# Mutating a minibinder against a baseplate assembly protein

The target is a baseplate assembly protein from Pseudomonadota.

Target sequence: MTGLNPDTGRAIDPRSDEYVILSATDVLTTPIGSRVMLRAYGSHLSDLVDQPNTPITRQRLYGATALALLLWHRASRLKSVRLVGEGSSAELQLDLVRTDLPRPRALSMSLPLRAVATRH

Starting binder sequence: PIKTFRSQLSEDQDIELEVDVDEDDPEGFAEAILEAMKEYKLPGEEKEMAEKLVKDYLEFFNQ

Folding the sequences together gives this model.
């Protein structure tokens, strides 16, 4: 549950872009199998971020992201995902469309790969 | 060029993903999904959606 901002402890409006970004981040940074109550929840990204930065690894990251958000992030649909940067500054750039609103609305976010690696 | 991949994965869920057909490679994308399905034994509906996603994505690049 991501009803609070983890940095400030304040309640986050569940209709805000901030809430959607935090919930998508939670899905992507939670290793599959790590939740006691729902073991399929999460993504395979944590197993992939240690691999060499090759074209095939990029495509694996894209597939893992697309699957995880498809299954577990019902507030949005993934429009595009690209890996940008190198080394410790590498991040996934995500373009989402919020589908939990009366009209679809575009939302962009980024997820540093180091955040995935530290969420074991 | 950038093309749009579309697939209806269930009655309530679809995907519409921009892909660069010159730079993106469907085999790596599909492999990651298949590995997740195998490792964590996705339940019925989630497994079916993942299988359809892989099938449709590979077929999209076969054109």
């Amino acid at each position: 549950m991501t009803g609070l901002n983890p940095d400030t402890g304040r309640a986050i409006d569940p209709r805000s872009d901030e809430y959607v970004i935090l919930s998508a981040t939670d899905v992507l940074t939670t290793p599959i199998g790590s939740r006691v109550m729902l073991r399929a929840y999460g993504s395979h990204l944590s197993d992939l971020v240690d691999q060499p930065n090759t074209p095939i690894t990029r495509q694996r990251l894209y597939g893992a992201t697309a699957l995880a958000l498809l299954l577990w992030h019902r507030a949005s649909r993934l429009k595009s995902v690209r890996l940008v940067g190198e080394g410790s500054s590498a991040e996934l750039q995500l373009d989402l469309v919020r589908t939990d609103l009366p009209r679809p609305r575009a939302l962009s976010m980024s997820l540093p790969l180091r955040a995935v690696a530290t969420r074991h | 060029p950038i093309k749009t991949f579309r697939s209806q994965l269930s009655e309530d869920q679809d995907i519409e993903l921009e892909v660069d057909v010159d730079e993106d490679d469907p085999e790596g994308f599909a492999e990651a999904i298949l590995e997740a399905m195998k490792e964590y034994k996705l339940p019925g509906e989630e497994k079916e959606m993942a299988e359809k996603l892989v099938k449709d994505y590979l077929e999209f690049f076969n054109q």

Every structure here is modeled, and every binding outcome is predicted from those models rather than measured.

## Round 1

The Asp25Thr/Glu31Leu/Leu34Tyr variant is predicted to lose much of the starting design's affinity. Leucine cannot keep the salt bridge from binder Glu31 to target Arg60, and binder Thr25 lacks Asp25's backbone hydrogen bond to target Gln59. Binder position 34 makes no lasting contact either way. The binder shifts, and its Glu18 loses packing and a salt bridge with target Lys79. These lost polar links may explain the drop. The starting design remains the running best.

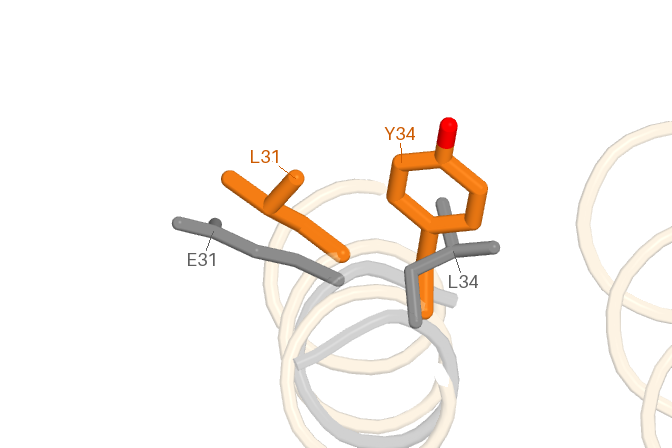
Glu31Leu and Leu34Tyr, with old side chains gray and new ones orange; target residues, blue in close-ups, are too distant to appear here. Dashes in these pictures mark polar contacts in a single prediction; the text counts only contacts that most of the models share.

## Round 2

With Thr4Ile/Met37Leu/Lys41Leu applied, predicted binding is greatly reduced, and the binder cannot be placed reliably on the target. None of the replaced residues has a steady target contact, so the contacts do not explain the loss.

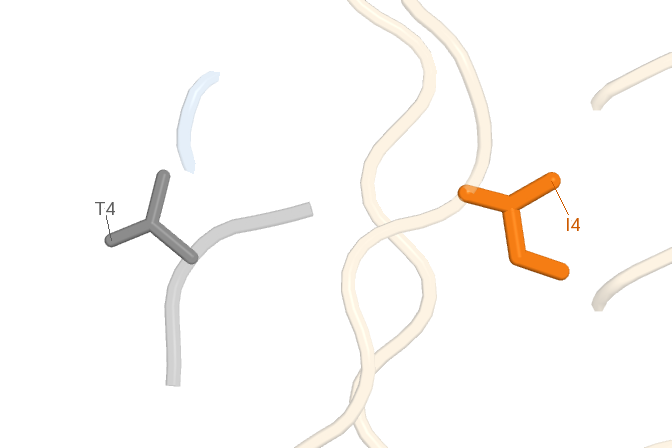
Thr4Ile, with no target residue near enough to draw.

## Round 3

The Phe29Met/Tyr40Trp/Glu46Asp variant is modeled as a far worse binder than the running best. Binder Phe29 originally lies against target Tyr62, Gly63 and Ala66, while binder Tyr40 and Glu46 meet target Ile32 and Leu71, respectively. Methionine gives up a flat ring, tryptophan adds bulk and aspartate shortens the reach. Any of these could spoil the fit, but the new contacts are uncertain.

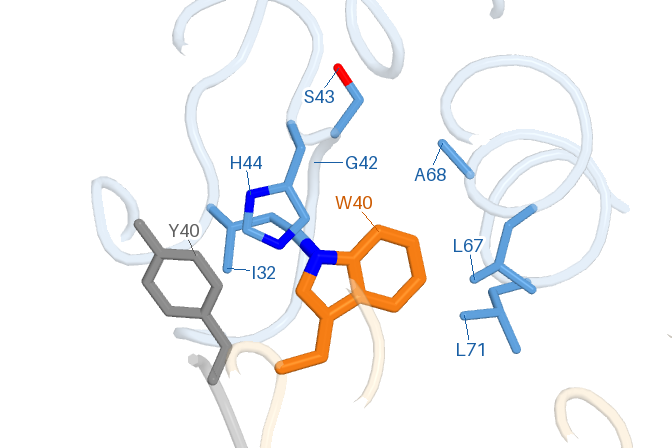
Tyr40Trp near target Ile32, His44, Leu67 and Leu71.

## Round 4

With Glu16Met/Asp25Ser/Phe29His installed, the binder is expected to prove far inferior, and its placement is unclear. Binder Glu16 only grazes target Leu78 and Lys79, and binder Asp25 bonds to target Gln59 through backbone, which serine also offers. Suspicion falls on the smaller, more polar histidine replacing a ring packed over target Gly63, although that mutation is not tested alone.

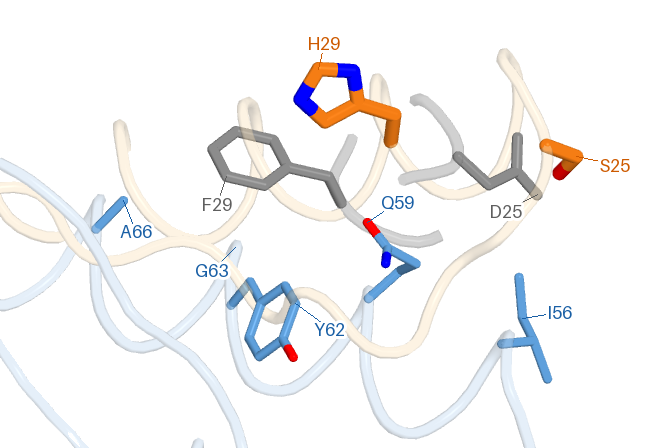
Phe29His and Asp25Ser beside target Gln59, Tyr62, Gly63 and Ala66.

## Round 5

The Asp20Asn/Asp25Asn/Ile33Leu variant is predicted to lose affinity sharply, with no dependable bound arrangement. The binder gives up negative charges near target Arg82 and Gln59, and moves the branch point of its Ile33, which rests on target Gly63 and Leu67. Either charge or shape could be responsible.

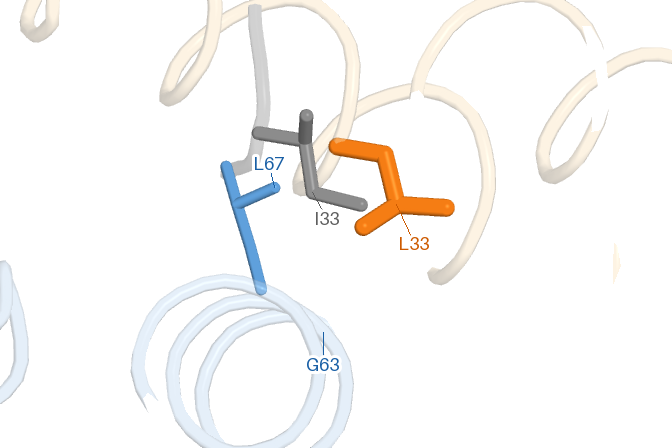
Ile33Leu with target Gly63 and Leu67.

## Round 6

With Glu16Arg/Leu17Asp/Glu46Met applied, computed binding falls steeply, and the new contacts are unresolved. Leu17, on the binder's second strand, normally packs along target strand residues Leu78, Lys79 and Ser80, where burying an aspartate would probably be costly. The neighboring charge reversal and the change facing target Leu71 may contribute.

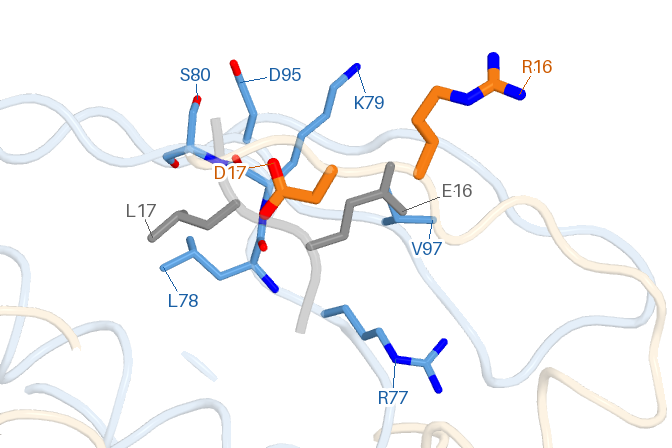
Leu17Asp and Glu16Arg alongside target Arg77, Leu78, Lys79 and Ser80.

## Round 7

Compared with the running best, Glu18Leu/Ala32Val/Glu46Phe is a much poorer binder in the prediction. Replacing binder Glu18 removes the charge that pairs with target Lys79, while the other mutations add bulk where the binder meets target Arg60 and Leu71. No trustworthy complex emerges to distinguish these effects.

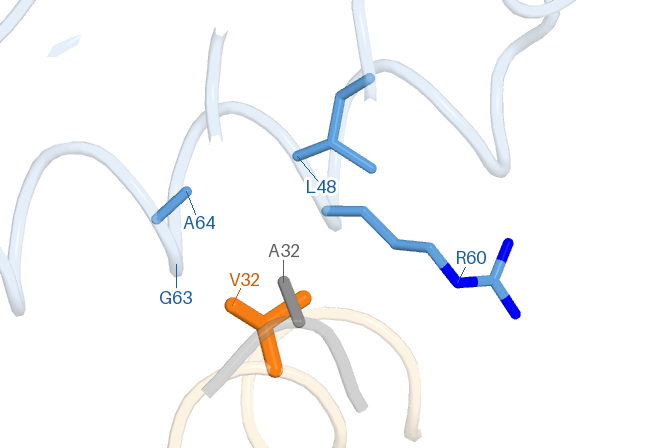
Ala32Val among target Leu48, Arg60, Gly63 and Ala64.

## Round 8

With Gln13Trp/Leu17Gln/Glu31Asp installed, the design is expected to bind far more weakly, and its position is uncertain. Binder Gln13 originally packs against target Leu70 and hydrogen bonds to its backbone, an arrangement tryptophan may be too large to copy. The binder's strand contact at 17 also turns polar, and its acid facing target Arg60 shortens.

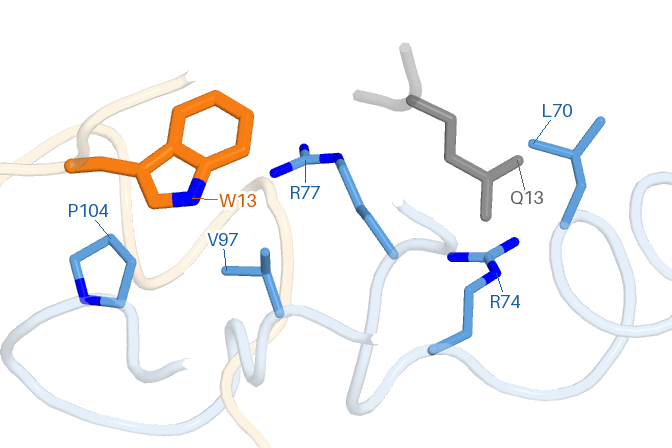
Gln13Trp near target Leu70, Arg74 and Arg77.

## Round 9

The Glu16Leu/Leu42Gln/Ala50Glu variant is computed to lose a great deal of affinity, with no clear binding mode. In the running best, binder Leu42 covers target Leu71, and binder Ala50 brushes target Leu67. An amide and a charge plausibly suit these leucines poorly, while the effect at binder position 16 cannot be separated.

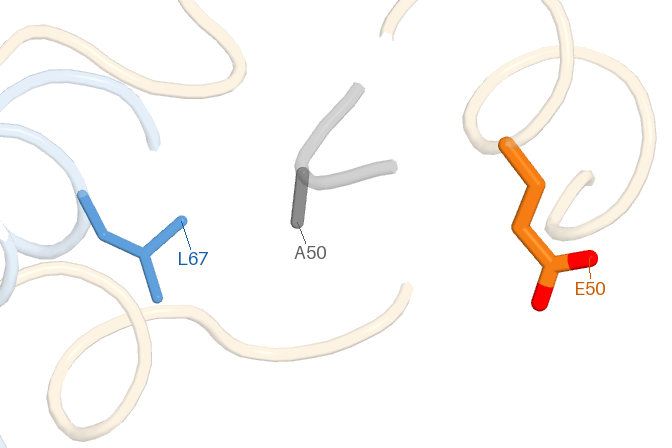
Ala50Glu beside target Leu67.

## Round 10

With Glu16Ile/Glu31Lys/Ala32Leu applied, binding is predicted to be much weaker. Lysine puts a positive charge where binder Glu31 pairs with target Arg60, and leucine enlarges binder Ala32, which sits against that same arginine. Repulsion and crowding are reasonable guesses, though the model is too uncertain to show either.

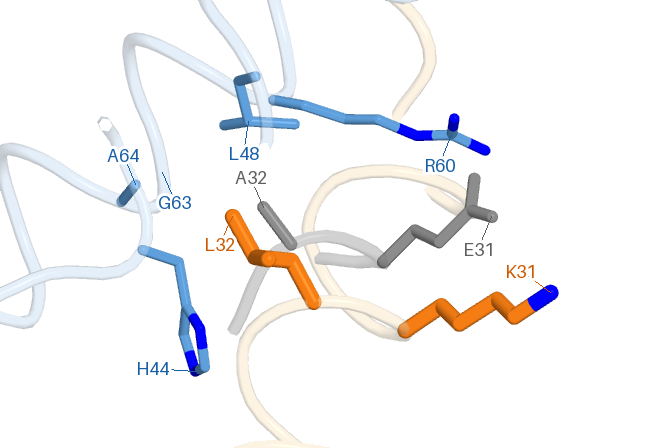
Ala32Leu and Glu31Lys near target His44, Leu48 and Arg60.

## Round 11

Against this target, Asp12Leu/Leu17Met/Ala32Leu is modeled as a far worse binder, without a reliable placement. It removes an acid that skims target Arg77, alters the side chain against target Leu78 and again enlarges binder Ala32. All variants with a larger residue there fare badly, suggesting limited room, but each carries other mutations. The starting design is still the running best.

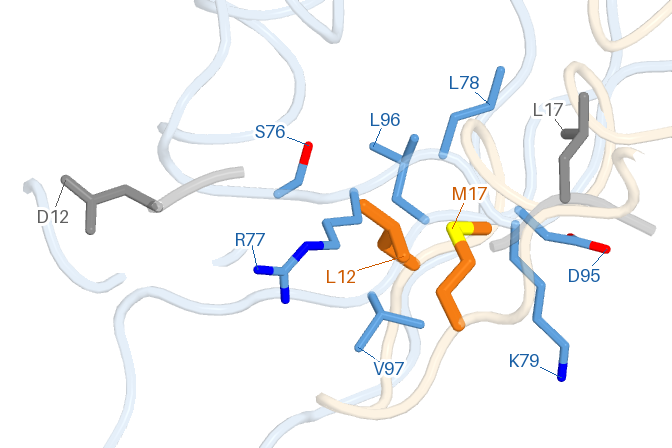
Leu17Met and Asp12Leu with target Arg77, Leu78 and Lys79.

## Round 12

With Asp25Ser/Glu31Asp/Met37Leu installed, the binder is predicted to prove superior, and it becomes the running best. Binder Ser25 keeps the backbone hydrogen bond to target Gln59, binder Asp31 keeps the salt bridge to target Arg60, and binder position 37 still has no steady contact. These unchanged contacts do not explain the gain. Each mutation appears earlier in a losing combination, so a poor group result need not condemn every member. All three carry forward.

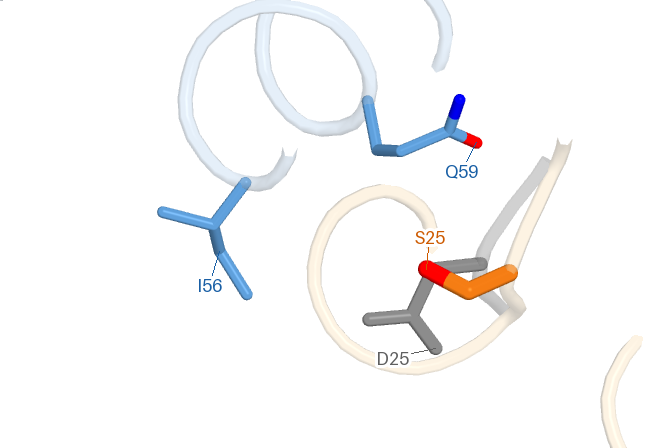
Asp25Ser beside target Ile56 and Gln59.

## Round 13

The Leu9Pro/Asp14Gln/Tyr40Ala variant is expected to have far less affinity than the new running best, and its contacts cannot be assigned. Proline may distort the binder strand where Leu9 meets target Leu70, and glutamine cannot form binder Asp14's salt bridge with target Arg77. Alanine removes a tyrosine that lies against target Ile32 and His44 and hydrogen bonds to target Asp47.

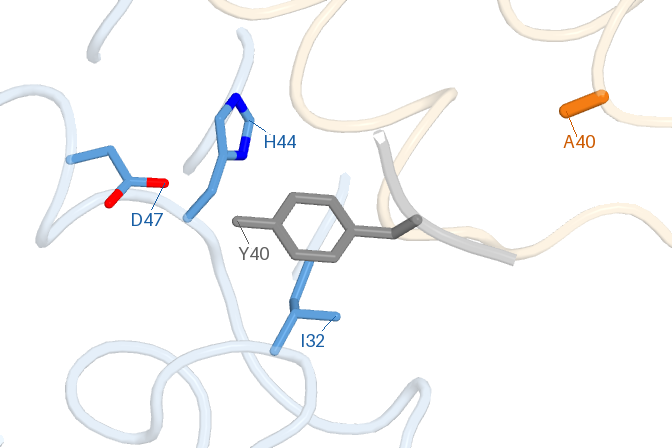
Tyr40Ala with target Ile32, His44 and Asp47.

## Round 14

With Gln13Trp/Asp14Leu/Ala36Leu applied, modeled binding is greatly reduced. Hydrophobic residues replace the binder's polar partners for target Leu70 and Arg77, and leucine enlarges binder Ala36, which only just reaches target His44 and Leu67. Without a credible bound structure, the cause remains open.

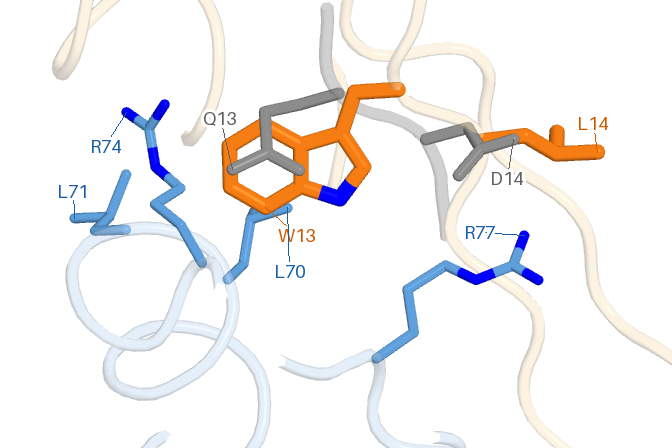
Gln13Trp and Asp14Leu near target Leu70, Leu71, Arg74 and Arg77.

## Round 15

The Thr4Lys/Asp14Leu/Ala36Leu variant is predicted to be a far worse binder than the running best. Binder Leu14 packs against target Arg77 in place of the salt bridge, and binder Leu36 reaches target Ile32, His44 and Leu67. Binder position 4 still makes no lasting contact.

Elsewhere, binder Leu17 gains packing with target Ser80, and binder Tyr57 hydrogen bonds to target Gln59. However, binder Gln13, Asp24 and Ser25 lose their polar links to target Leu70, Arg82 and Gln59, respectively. Those losses may outweigh the added packing.

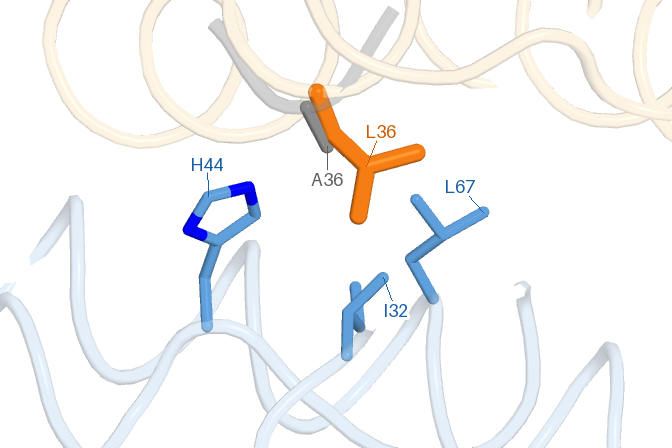
Ala36Leu with target Ile32, His44 and Leu67.

## Round 16

With Leu9Phe/Asp14Leu/Ala36Leu installed, the design is expected to bind better, and it becomes the running best. Binder Phe9 keeps the contact with target Leu70, binder Leu14 again trades a salt bridge for packing against target Arg77, and binder Leu36 rests on target Ile32 and His44. The binder's second helix also engages more fully: its Met49 meets target Leu70, and its Ala50 and Leu53 meet target Leu67. Binder Gln13 stops packing against target Leu70 but keeps its hydrogen bond.

Broader hydrophobic contact with polar links preserved plausibly explains the gain. Rounds 14 and 15 contain the same two leucines, so the accompanying mutation matters, but adding Phe9 cannot be separated from omitting Trp13 or Lys4.

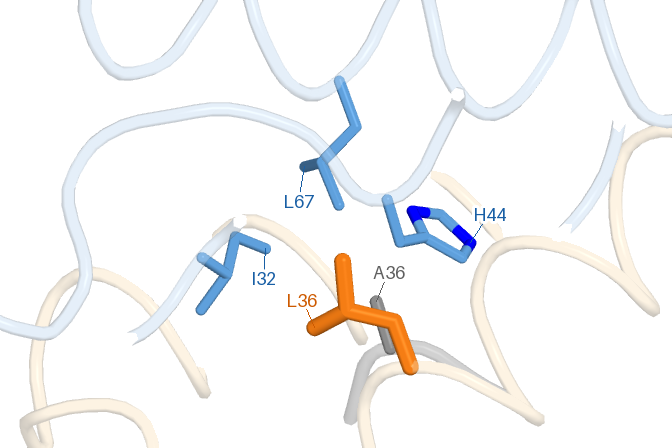
Ala36Leu beside target Ile32, His44 and Leu67.

## What the target wants

The overall best design comes from round 16 and carries Leu9Phe/Asp14Leu/Asp25Ser/Glu31Asp/Ala36Leu/Met37Leu. It is predicted to bind far better than the start, through a confidently modeled interface.

Final sequence: PIKTFRSQFSEDQLIELEVDVDEDSPEGFADAILELLKEYKLPGEEKEMAEKLVKDYLEFFNQ

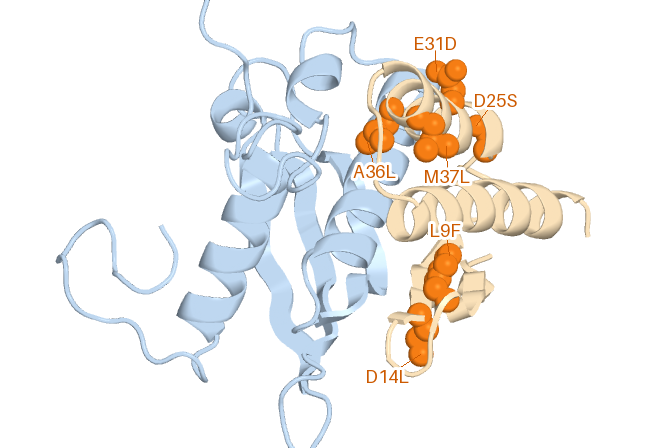
The final complex, with the target pale blue, the binder pale orange and the mutated side chains as orange spheres.

The predictions favor hydrophobic cover for the target helix from Tyr62 to Leu71. The binder supplies aromatic rings at 9 and 29, and nonpolar side chains at 33, 49, 50 and 53. Nearby, binder Leu36 and Tyr40 cover target Ile32, while binder Leu14 and Leu17 lie along the target strand from Arg77 to Ser80.

They also favor keeping the polar links: acids at binder 18, 24 and 31 for target Lys79, Arg82 and Arg60, glutamine at binder 13 for the backbone of target Leu70, and backbone hydrogen bonds from binder 18 and 25 to target Lys79 and Gln59.

In the binder, the predictions argue against bulk at 13 or 32, polar replacements at 17, 29, 42 or 50, proline at 9, and losing Tyr40 or the acids at 18 and 31. Because every mutation is tried in a group, these preferences remain inferences.